# Substitutions in a minibinder against olivetolic acid cyclase

The target is olivetolic acid cyclase from Cannabis sativa.

Target sequence: MAVKHLIVLKFKDEITEAQKEEFFKTYVNLVNIIPAMKDVYWGKDVTQKNKEEGYTHIVEVTFESVETIQDYIIHPAHVGFGDVYRSFWEKLLIFDYTPRK

Starting binder sequence: SEEEAVKKGEKLVDEIVDLREKNEDEDKIASYLKELLKIAFNSEKAFEEIKERIEEIGTEPSNFLLFYVEDYVRGTVI

The predicted pose of the binder on its target:
């Protein structure tokens, strides 16, 4: 069963728009490196209904199963992304779910 | 046992930090990280001792590992 890895993100205040673009460009490119990752989408909140908590961006990644998420977590390219970019975000909210109708 | 988990966790921290400092053996680092994260997730005592061990080492490779282990246990690894 496919699993969606949904990440709601707040950047630290000092992170510039150019840095955010670099962040997402680099993250999206992981789909070309990490076999477990299928499809990546991201976007900025357009209705701003979540202003109290400060979250501004969302990322969605598709995985084939919960087990393949673990493969992604330990993959050297994912670890390396963290080495460079962990300092960019203030907080995350993450859901891993199997879509239902 | 929980004591065995603590000792194994601390050993894995040392191994991962050593390999990262030498810039060697990414596949082995990934394998050790998988085991370390499993231990930290399944034992609160092991998690705390792993964090203390990382903080004792206090190098740049060890500082990132601290965030990664904490983020994993908290469910906030991107």
């Amino acid at each position: 069963m496919a699993v969606k890895h949904l990440i709601v993100l707040k950047f630290k205040d000092e992170i510039t728009e150019a840095q955010k673009e670099e962040f997402f460009k680099t993250y999206v490119n992981l789909v070309n490196i990490i076999p477990a990752m299928k499809d990546v989408y991201w976007g900025k909140d357009v209705t701003q209904k979540n202003k109290e908590e400060g979250y501004t961006h969302i990322v969605e990644v598709t995985f084939e199963s919960v087990e393949t998420i673990q493969d992604y977590i330990i993959h050297p390219a994912h670890v390396g992304f963290g080495d460079v970019y962990r300092s960019f975000w203030e907080k995350l909210l993450i859901f891993d779910y199997t879509p239902r109708k | 046992s929980e004591e065995e988990a603590v000792k194994k966790g601390e050993k894995l921290v040392d191994e991962i930090v050593d390999l990262r400092e030498k810039n060697e053996d990414e596949d082995k680092i990934a394998s050790y990280l998988k085991e370390l994260l499993k231990i930290a997730f399944n034992s609160e005592k092991a998690f705390e001792e792993i964090k203390e061990r990382i903080e004792e080492i206090g190098t740049e490779p060890s500082n990132f590992l601290l965030f990664y282990v904490e983020d994993y246990v908290r469910g906030t690894v991107i």

All structures and binding changes described here are computed, not measured.

## Trial 1: G58N and F64M

Problem: How do the binder substitutions G58N and F64M affect complex formation?

Solution: It is predicted to be strongly disfavoured, so the starting design remains the template, the best design so far. Loop residue G58 has no lasting target contact, while F64 in helix 4 lies against target V79, G82 and D83. Losing glycine's flexibility or the aromatic ring could matter, but the variant has no reliable pose to inspect.

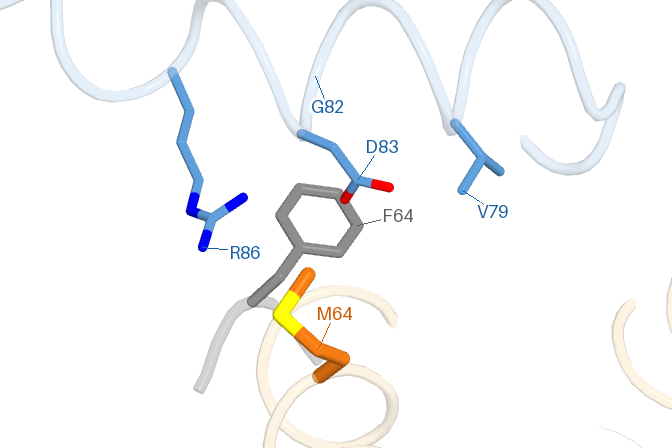
F64M near target V79, G82, D83 and R86, with the old side chain gray, the new one orange and target residues blue. Dashes in these pictures mark polar contacts in a single prediction; the text goes by what most predictions agree on, which may be fewer bonds.

## Trial 2: A30I and D71R

Problem: Is the A30I, D71R variant predicted to bind more strongly?

Solution: No, it is predicted to bind far more weakly, and its placement is uncertain. In the template, A30 in helix 2 grazes target I74, and D71 in helix 4 forms a salt bridge with target R86. Arginine could turn that attraction into repulsion, and isoleucine may crowd the interface.

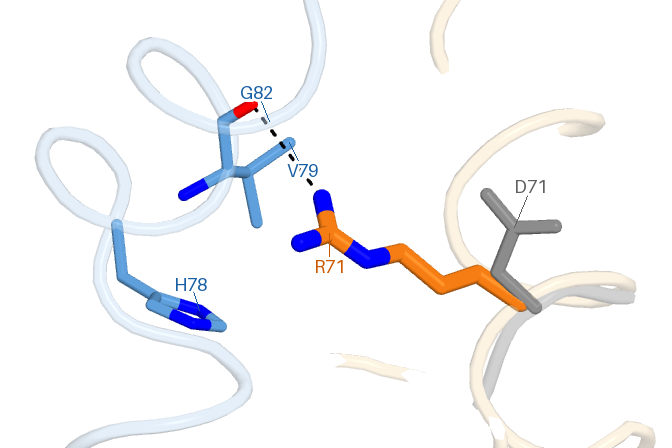
D71R near target H78, V79 and G82, with the old binder overlaid on the new pose.

## Trial 3: R20L and D27E

Problem: Does the R20L, D27E variant hold the target more tightly?

Solution: Seemingly not; its predicted grip loosens sharply, leaving no dependable pose. Binder R20 in helix 1 pairs with target D83, a salt bridge leucine cannot make. That seems the likelier cause, since D27 in helix 2 has no regular partner.

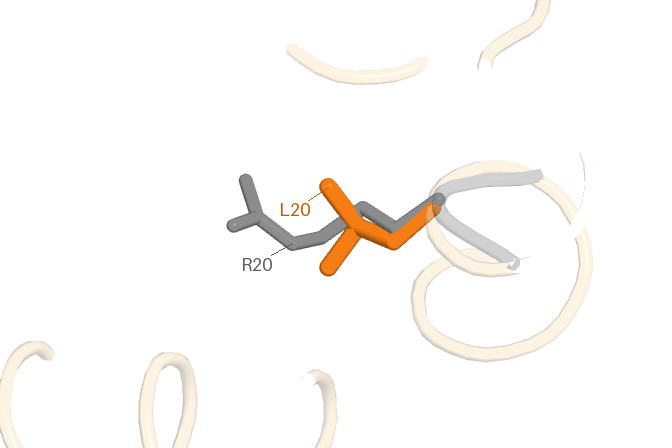
R20L, with the old binder overlaid on the new pose.

## Trial 4: A30S, G58N and D71Q

Problem: What is the binding outcome of A30S, G58N and D71Q?

Solution: A large predicted reduction, with no trustworthy pose. Neutral glutamine cannot keep the salt bridge to target R86. Both variants lacking binder D71 fare badly, which suggests its charge matters, though neither changes it alone.

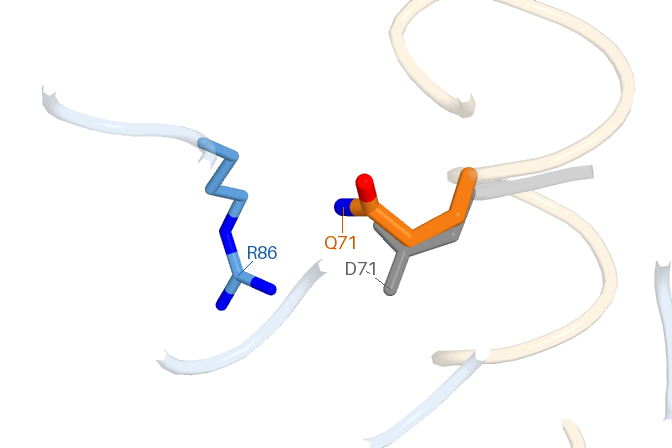
D71Q near target R86, with the old binder overlaid on the new pose.

## Trial 5: F64K and Y72I

Problem: What do F64K and Y72I do to complex formation?

Solution: It is predicted to be heavily disfavoured, and the binder cannot be placed reliably. Helix 4 loses two aromatic rings. Binder Y72 hydrogen-bonds to target Q70 and rests on target I73, and the shorter, nonpolar isoleucine may replace it poorly. The share owed to F64K is unclear.

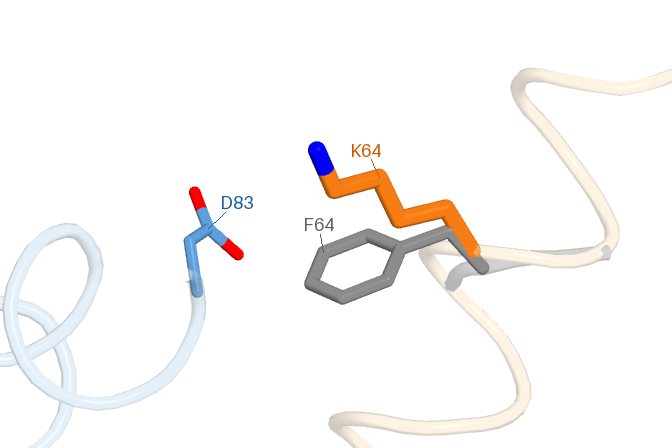
F64K near target D83, with the old binder overlaid on the new pose.

## Trial 6: E26L and F67M

Problem: Is the E26L, F67M variant predicted to bind more strongly?

Solution: No, it appears comparable, and the template stays. Position 26 in helix 2 meets target P76 with either side chain. In helix 4, M67 leans on target R86, which F67 only brushes, but the pair brings no clear benefit.

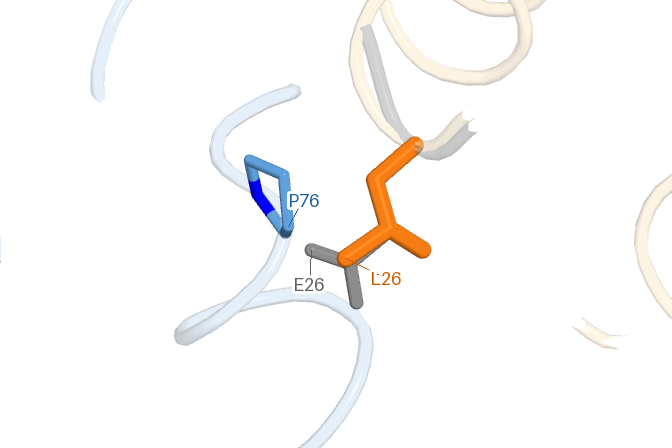
E26L beside target P76.

## Trial 7: E26L, F64K and I78L

Problem: Do E26L, F64K and I78L tighten the binder's hold?

Solution: Seemingly yes; predicted binding improves, and all three enter the template. Binder L26 stays on target P76. K64 gives up target V79 and G82 but stays against D83, whose charge complements lysine. At the binder's tail, L78 keeps the backbone hydrogen bonds to target H5 and Y72 and the contacts with I7, F23, W89 and L92, while exchanging F81 for Y27. Leucine may fit this hydrophobic pocket better, but no substitution can be credited alone.

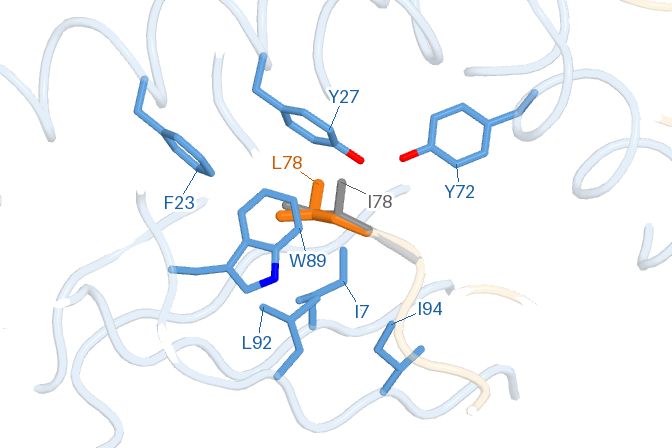
I78L among target I7, F23, Y27, W89 and L92.

## Trial 8: K64Q and L78I

Problem: What is the binding outcome of K64Q with L78I?

Solution: A steep predicted reduction, without a credible pose. Glutamine removes the positive charge beside target D83, and isoleucine moves the branch point of the side chain in the pocket. Either could contribute.

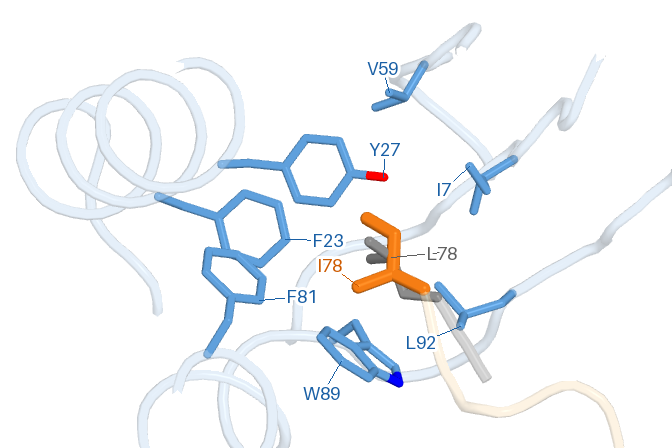
L78I among target I7, F23, Y27, F81, W89 and L92.

## Trial 9: Y68I and T76K

Problem: How does complex formation respond to Y68I and T76K?

Solution: It is predicted to be strongly disfavoured, with the pose left in doubt. Template Y68 in helix 4 hydrogen-bonds to target H78 and the backbone of target I73, which isoleucine's side chain cannot do. T76K also puts a charge in the tail, where threonine skims the hydrophobic target residues L92 and I94.

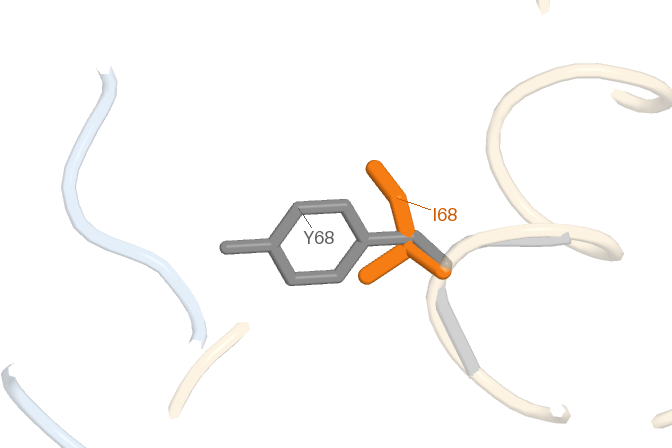
Y68I, with the old binder overlaid on the new pose.

## Trial 10: A30F, Y72W and L78W

Problem: Is the A30F, Y72W, L78W variant predicted to bind more strongly?

Solution: No, modelled binding is much weaker. All three side chains grow: position 30 beside target I74, position 72 beside target Q70 and I73, and position 78 inside the pocket. Crowding is plausible, though no reliable structure shows where.

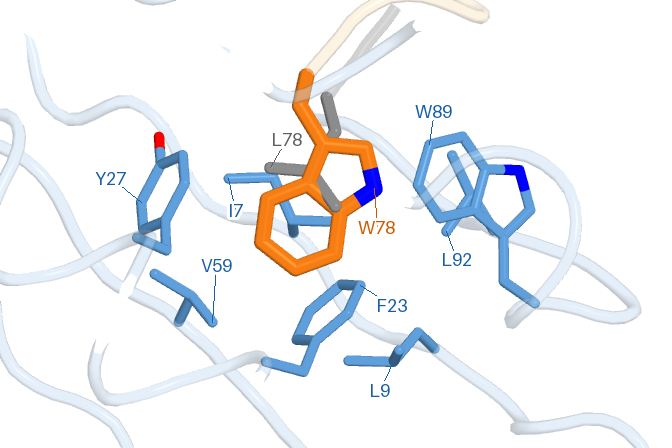
L78W among target I7, L9, F23, Y27, W89 and L92.

## Trial 11: A30S and F41K

Problem: Does the A30S, F41K variant hold on more tightly?

Solution: Seemingly yes, by a slight predicted margin, and both join the template. Where alanine only grazes target I74, serine hydrogen-bonds to its backbone while adding little bulk. That may explain the gain, although F41K in helix 2, with no lasting target contact before or after, could act indirectly.

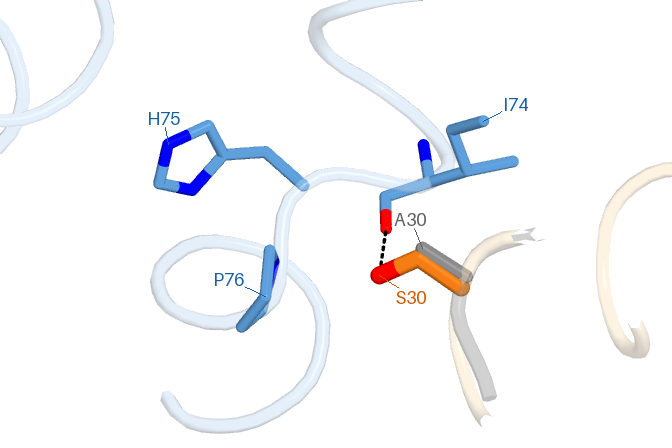
A30S beside target I74, H75 and P76.

## Trial 12: K34F and K64Y

Problem: What is the binding outcome of K34F and K64Y?

Solution: A large predicted reduction, with no convincing pose. Template K34 in helix 2 lies along target I74, and K64 along target D83. Rigid rings may fit poorly where flexible lysines sit, and tyrosine offers the aspartate no opposite charge.

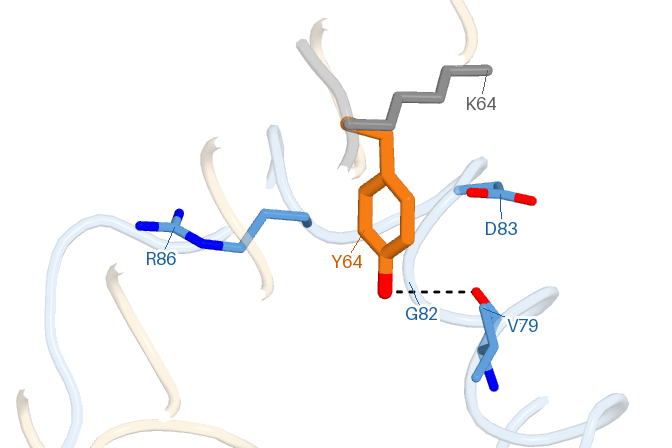
K64Y near target V79, G82, D83 and R86.

## Trial 13: K64F and L78I

Problem: What effect do K64F and L78I have on complex formation?

Solution: It is predicted to be disfavoured. Binder F64 touches target V79 instead of D83, while I78 keeps its backbone hydrogen bonds but trades target F23 and Y27 for F81. Both are reversions to starting residues, so the result supports K64 and L78 as a pair without separating them.

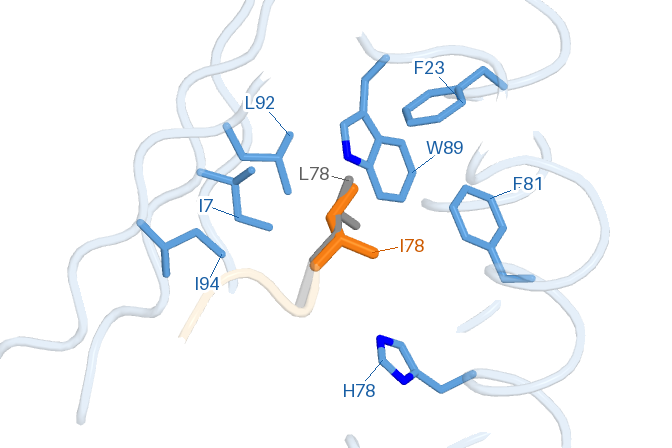
L78I among target I7, F23, F81, W89 and L92.

## Trial 14: I54H and F67L

Problem: Is the I54H, F67L variant predicted to bind more strongly?

Solution: Yes, predicted binding is far stronger, and this becomes the template. Position 54 in helix 3 has no consistent target contact either way, and L67 rests on target R86 as F67 does. Elsewhere, binder I29 gains contact with target P76, S30 settles against target I74, and K64 hydrogen-bonds to the backbone of target D83. Binder Y72 loses its bond to target Q70. The helices may seat better, but the local contacts do not explain why.

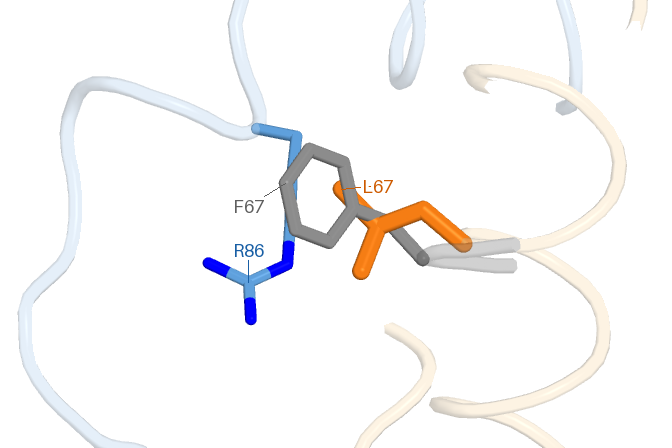
F67L beside target R86.

## Trial 15: I29L and Y68V

Problem: Does the I29L, Y68V variant grip the target more tightly?

Solution: Seemingly not; its modelled grip loosens greatly. In helix 2, L29 loses target P76. V68 keeps target V79 but lacks tyrosine's hydrogen bonds to I73 and H78. The binder's R20 salt bridge, L26 contact and S30 hydrogen bond also vanish. New salt bridges from binder K34 to target E67 and D71 suggest a shifted pose.

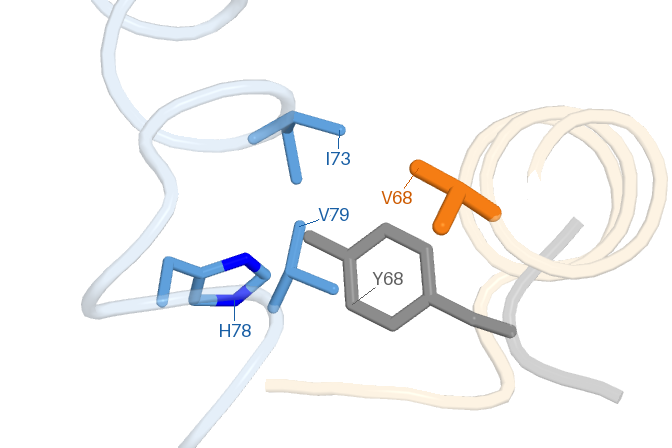
Y68V near target I73, H78 and V79.

## Trial 16: Y68I and T76M

Problem: What is the binding outcome of Y68I with T76M?

Solution: A large predicted reduction. I68 touches target R86 in place of tyrosine's partners, while M76 reaches target I94. Helix 2 appears to slide, and binder K64 loses its hydrogen bond to target D83. Every variant replacing Y68 does badly, which points to the tyrosine as an anchor.

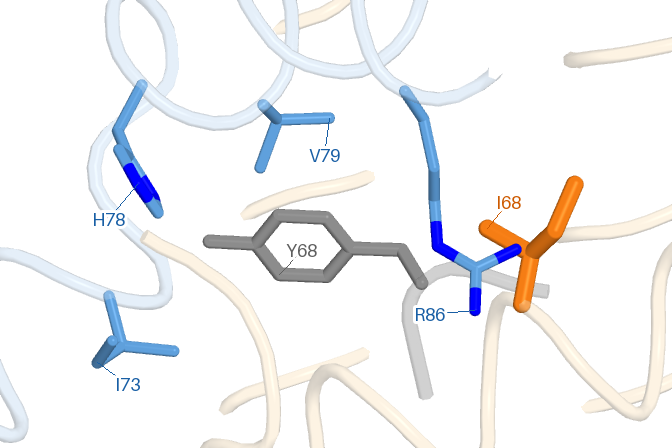
Y68I near target I73, H78, V79 and R86.

## Trial 17: E55K, V77I and L78I

Problem: How do E55K, V77I and L78I affect complex formation?

Solution: They are predicted to leave it essentially unaffected, so the template stays. Position 55 in helix 3 has no steady partner either way. In the tail, I77 keeps target I73 and adds target H78, while I78 exchanges target L92 for F81. Isoleucine thus seems tolerable here, where it retains target F23 and Y27.

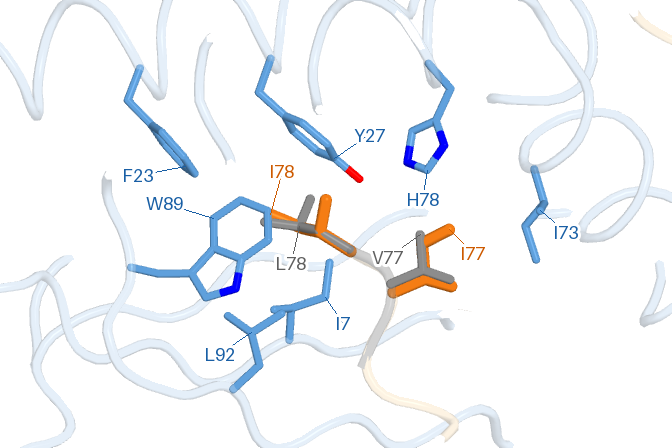
L78I and V77I among target I7, F23, Y27, I73, H78 and W89.

## Trial 18: L26E and S30A

Problem: Is the L26E, S30A variant predicted to bind more strongly?

Solution: No, it appears comparable, and neither substitution is kept. E26 still meets target P76, and A30 touches target I74 without the hydrogen bond. Binder R20 gains target V79, while L78 loses target I7 and F23. Neither L26 nor S30 seems essential in this template.

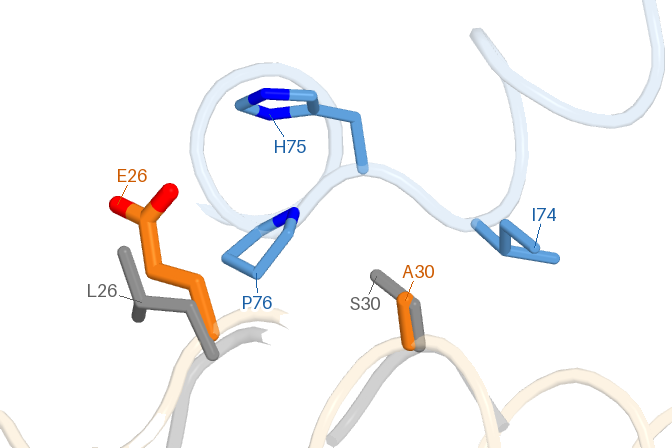
S30A and L26E beside target I74, H75 and P76.

## What the target wants from a binder

The best design comes from trial 14. It carries E26L, A30S, F41K, I54H, F64K, F67L and I78L, and is predicted to bind far better than the start, with a confidently modelled interface.

Final binder sequence: SEEEAVKKGEKLVDEIVDLREKNEDLDKISSYLKELLKIAKNSEKAFEEIKERHEEIGTEPSNKLLLYVEDYVRGTVL

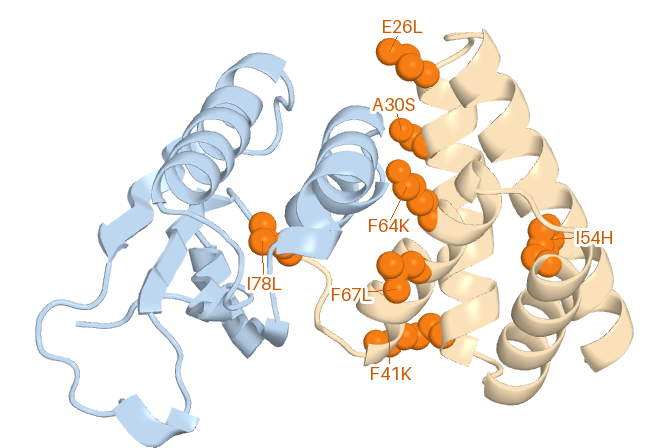
The final complex, with the target pale blue, the binder pale orange and side chains that differ from the start as orange spheres.

The predictions favour a tyrosine at binder position 68, hydrogen-bonded to target I73 and H78, and an aliphatic residue at position 78, preferably leucine, in the hydrophobic pocket. They also favour complementary charges: binder R20 and K64 by target D83, and binder D71 by target R86.

Around these, binder I29, L33, K34, Y72 and V77 cover the target's nonpolar I73, I74 and P76. Position 30 does best small, as serine or alanine, and position 26 accepts leucine or glutamate. H54 and L67 are strongly favoured together, though their separate roles are unknown.

The predictions argue against shortening Y68 to an aliphatic residue, removing the paired charges, or adding bulky rings at positions 30, 34 and 78. Since every trial combines substitutions, each single-position preference remains an inference.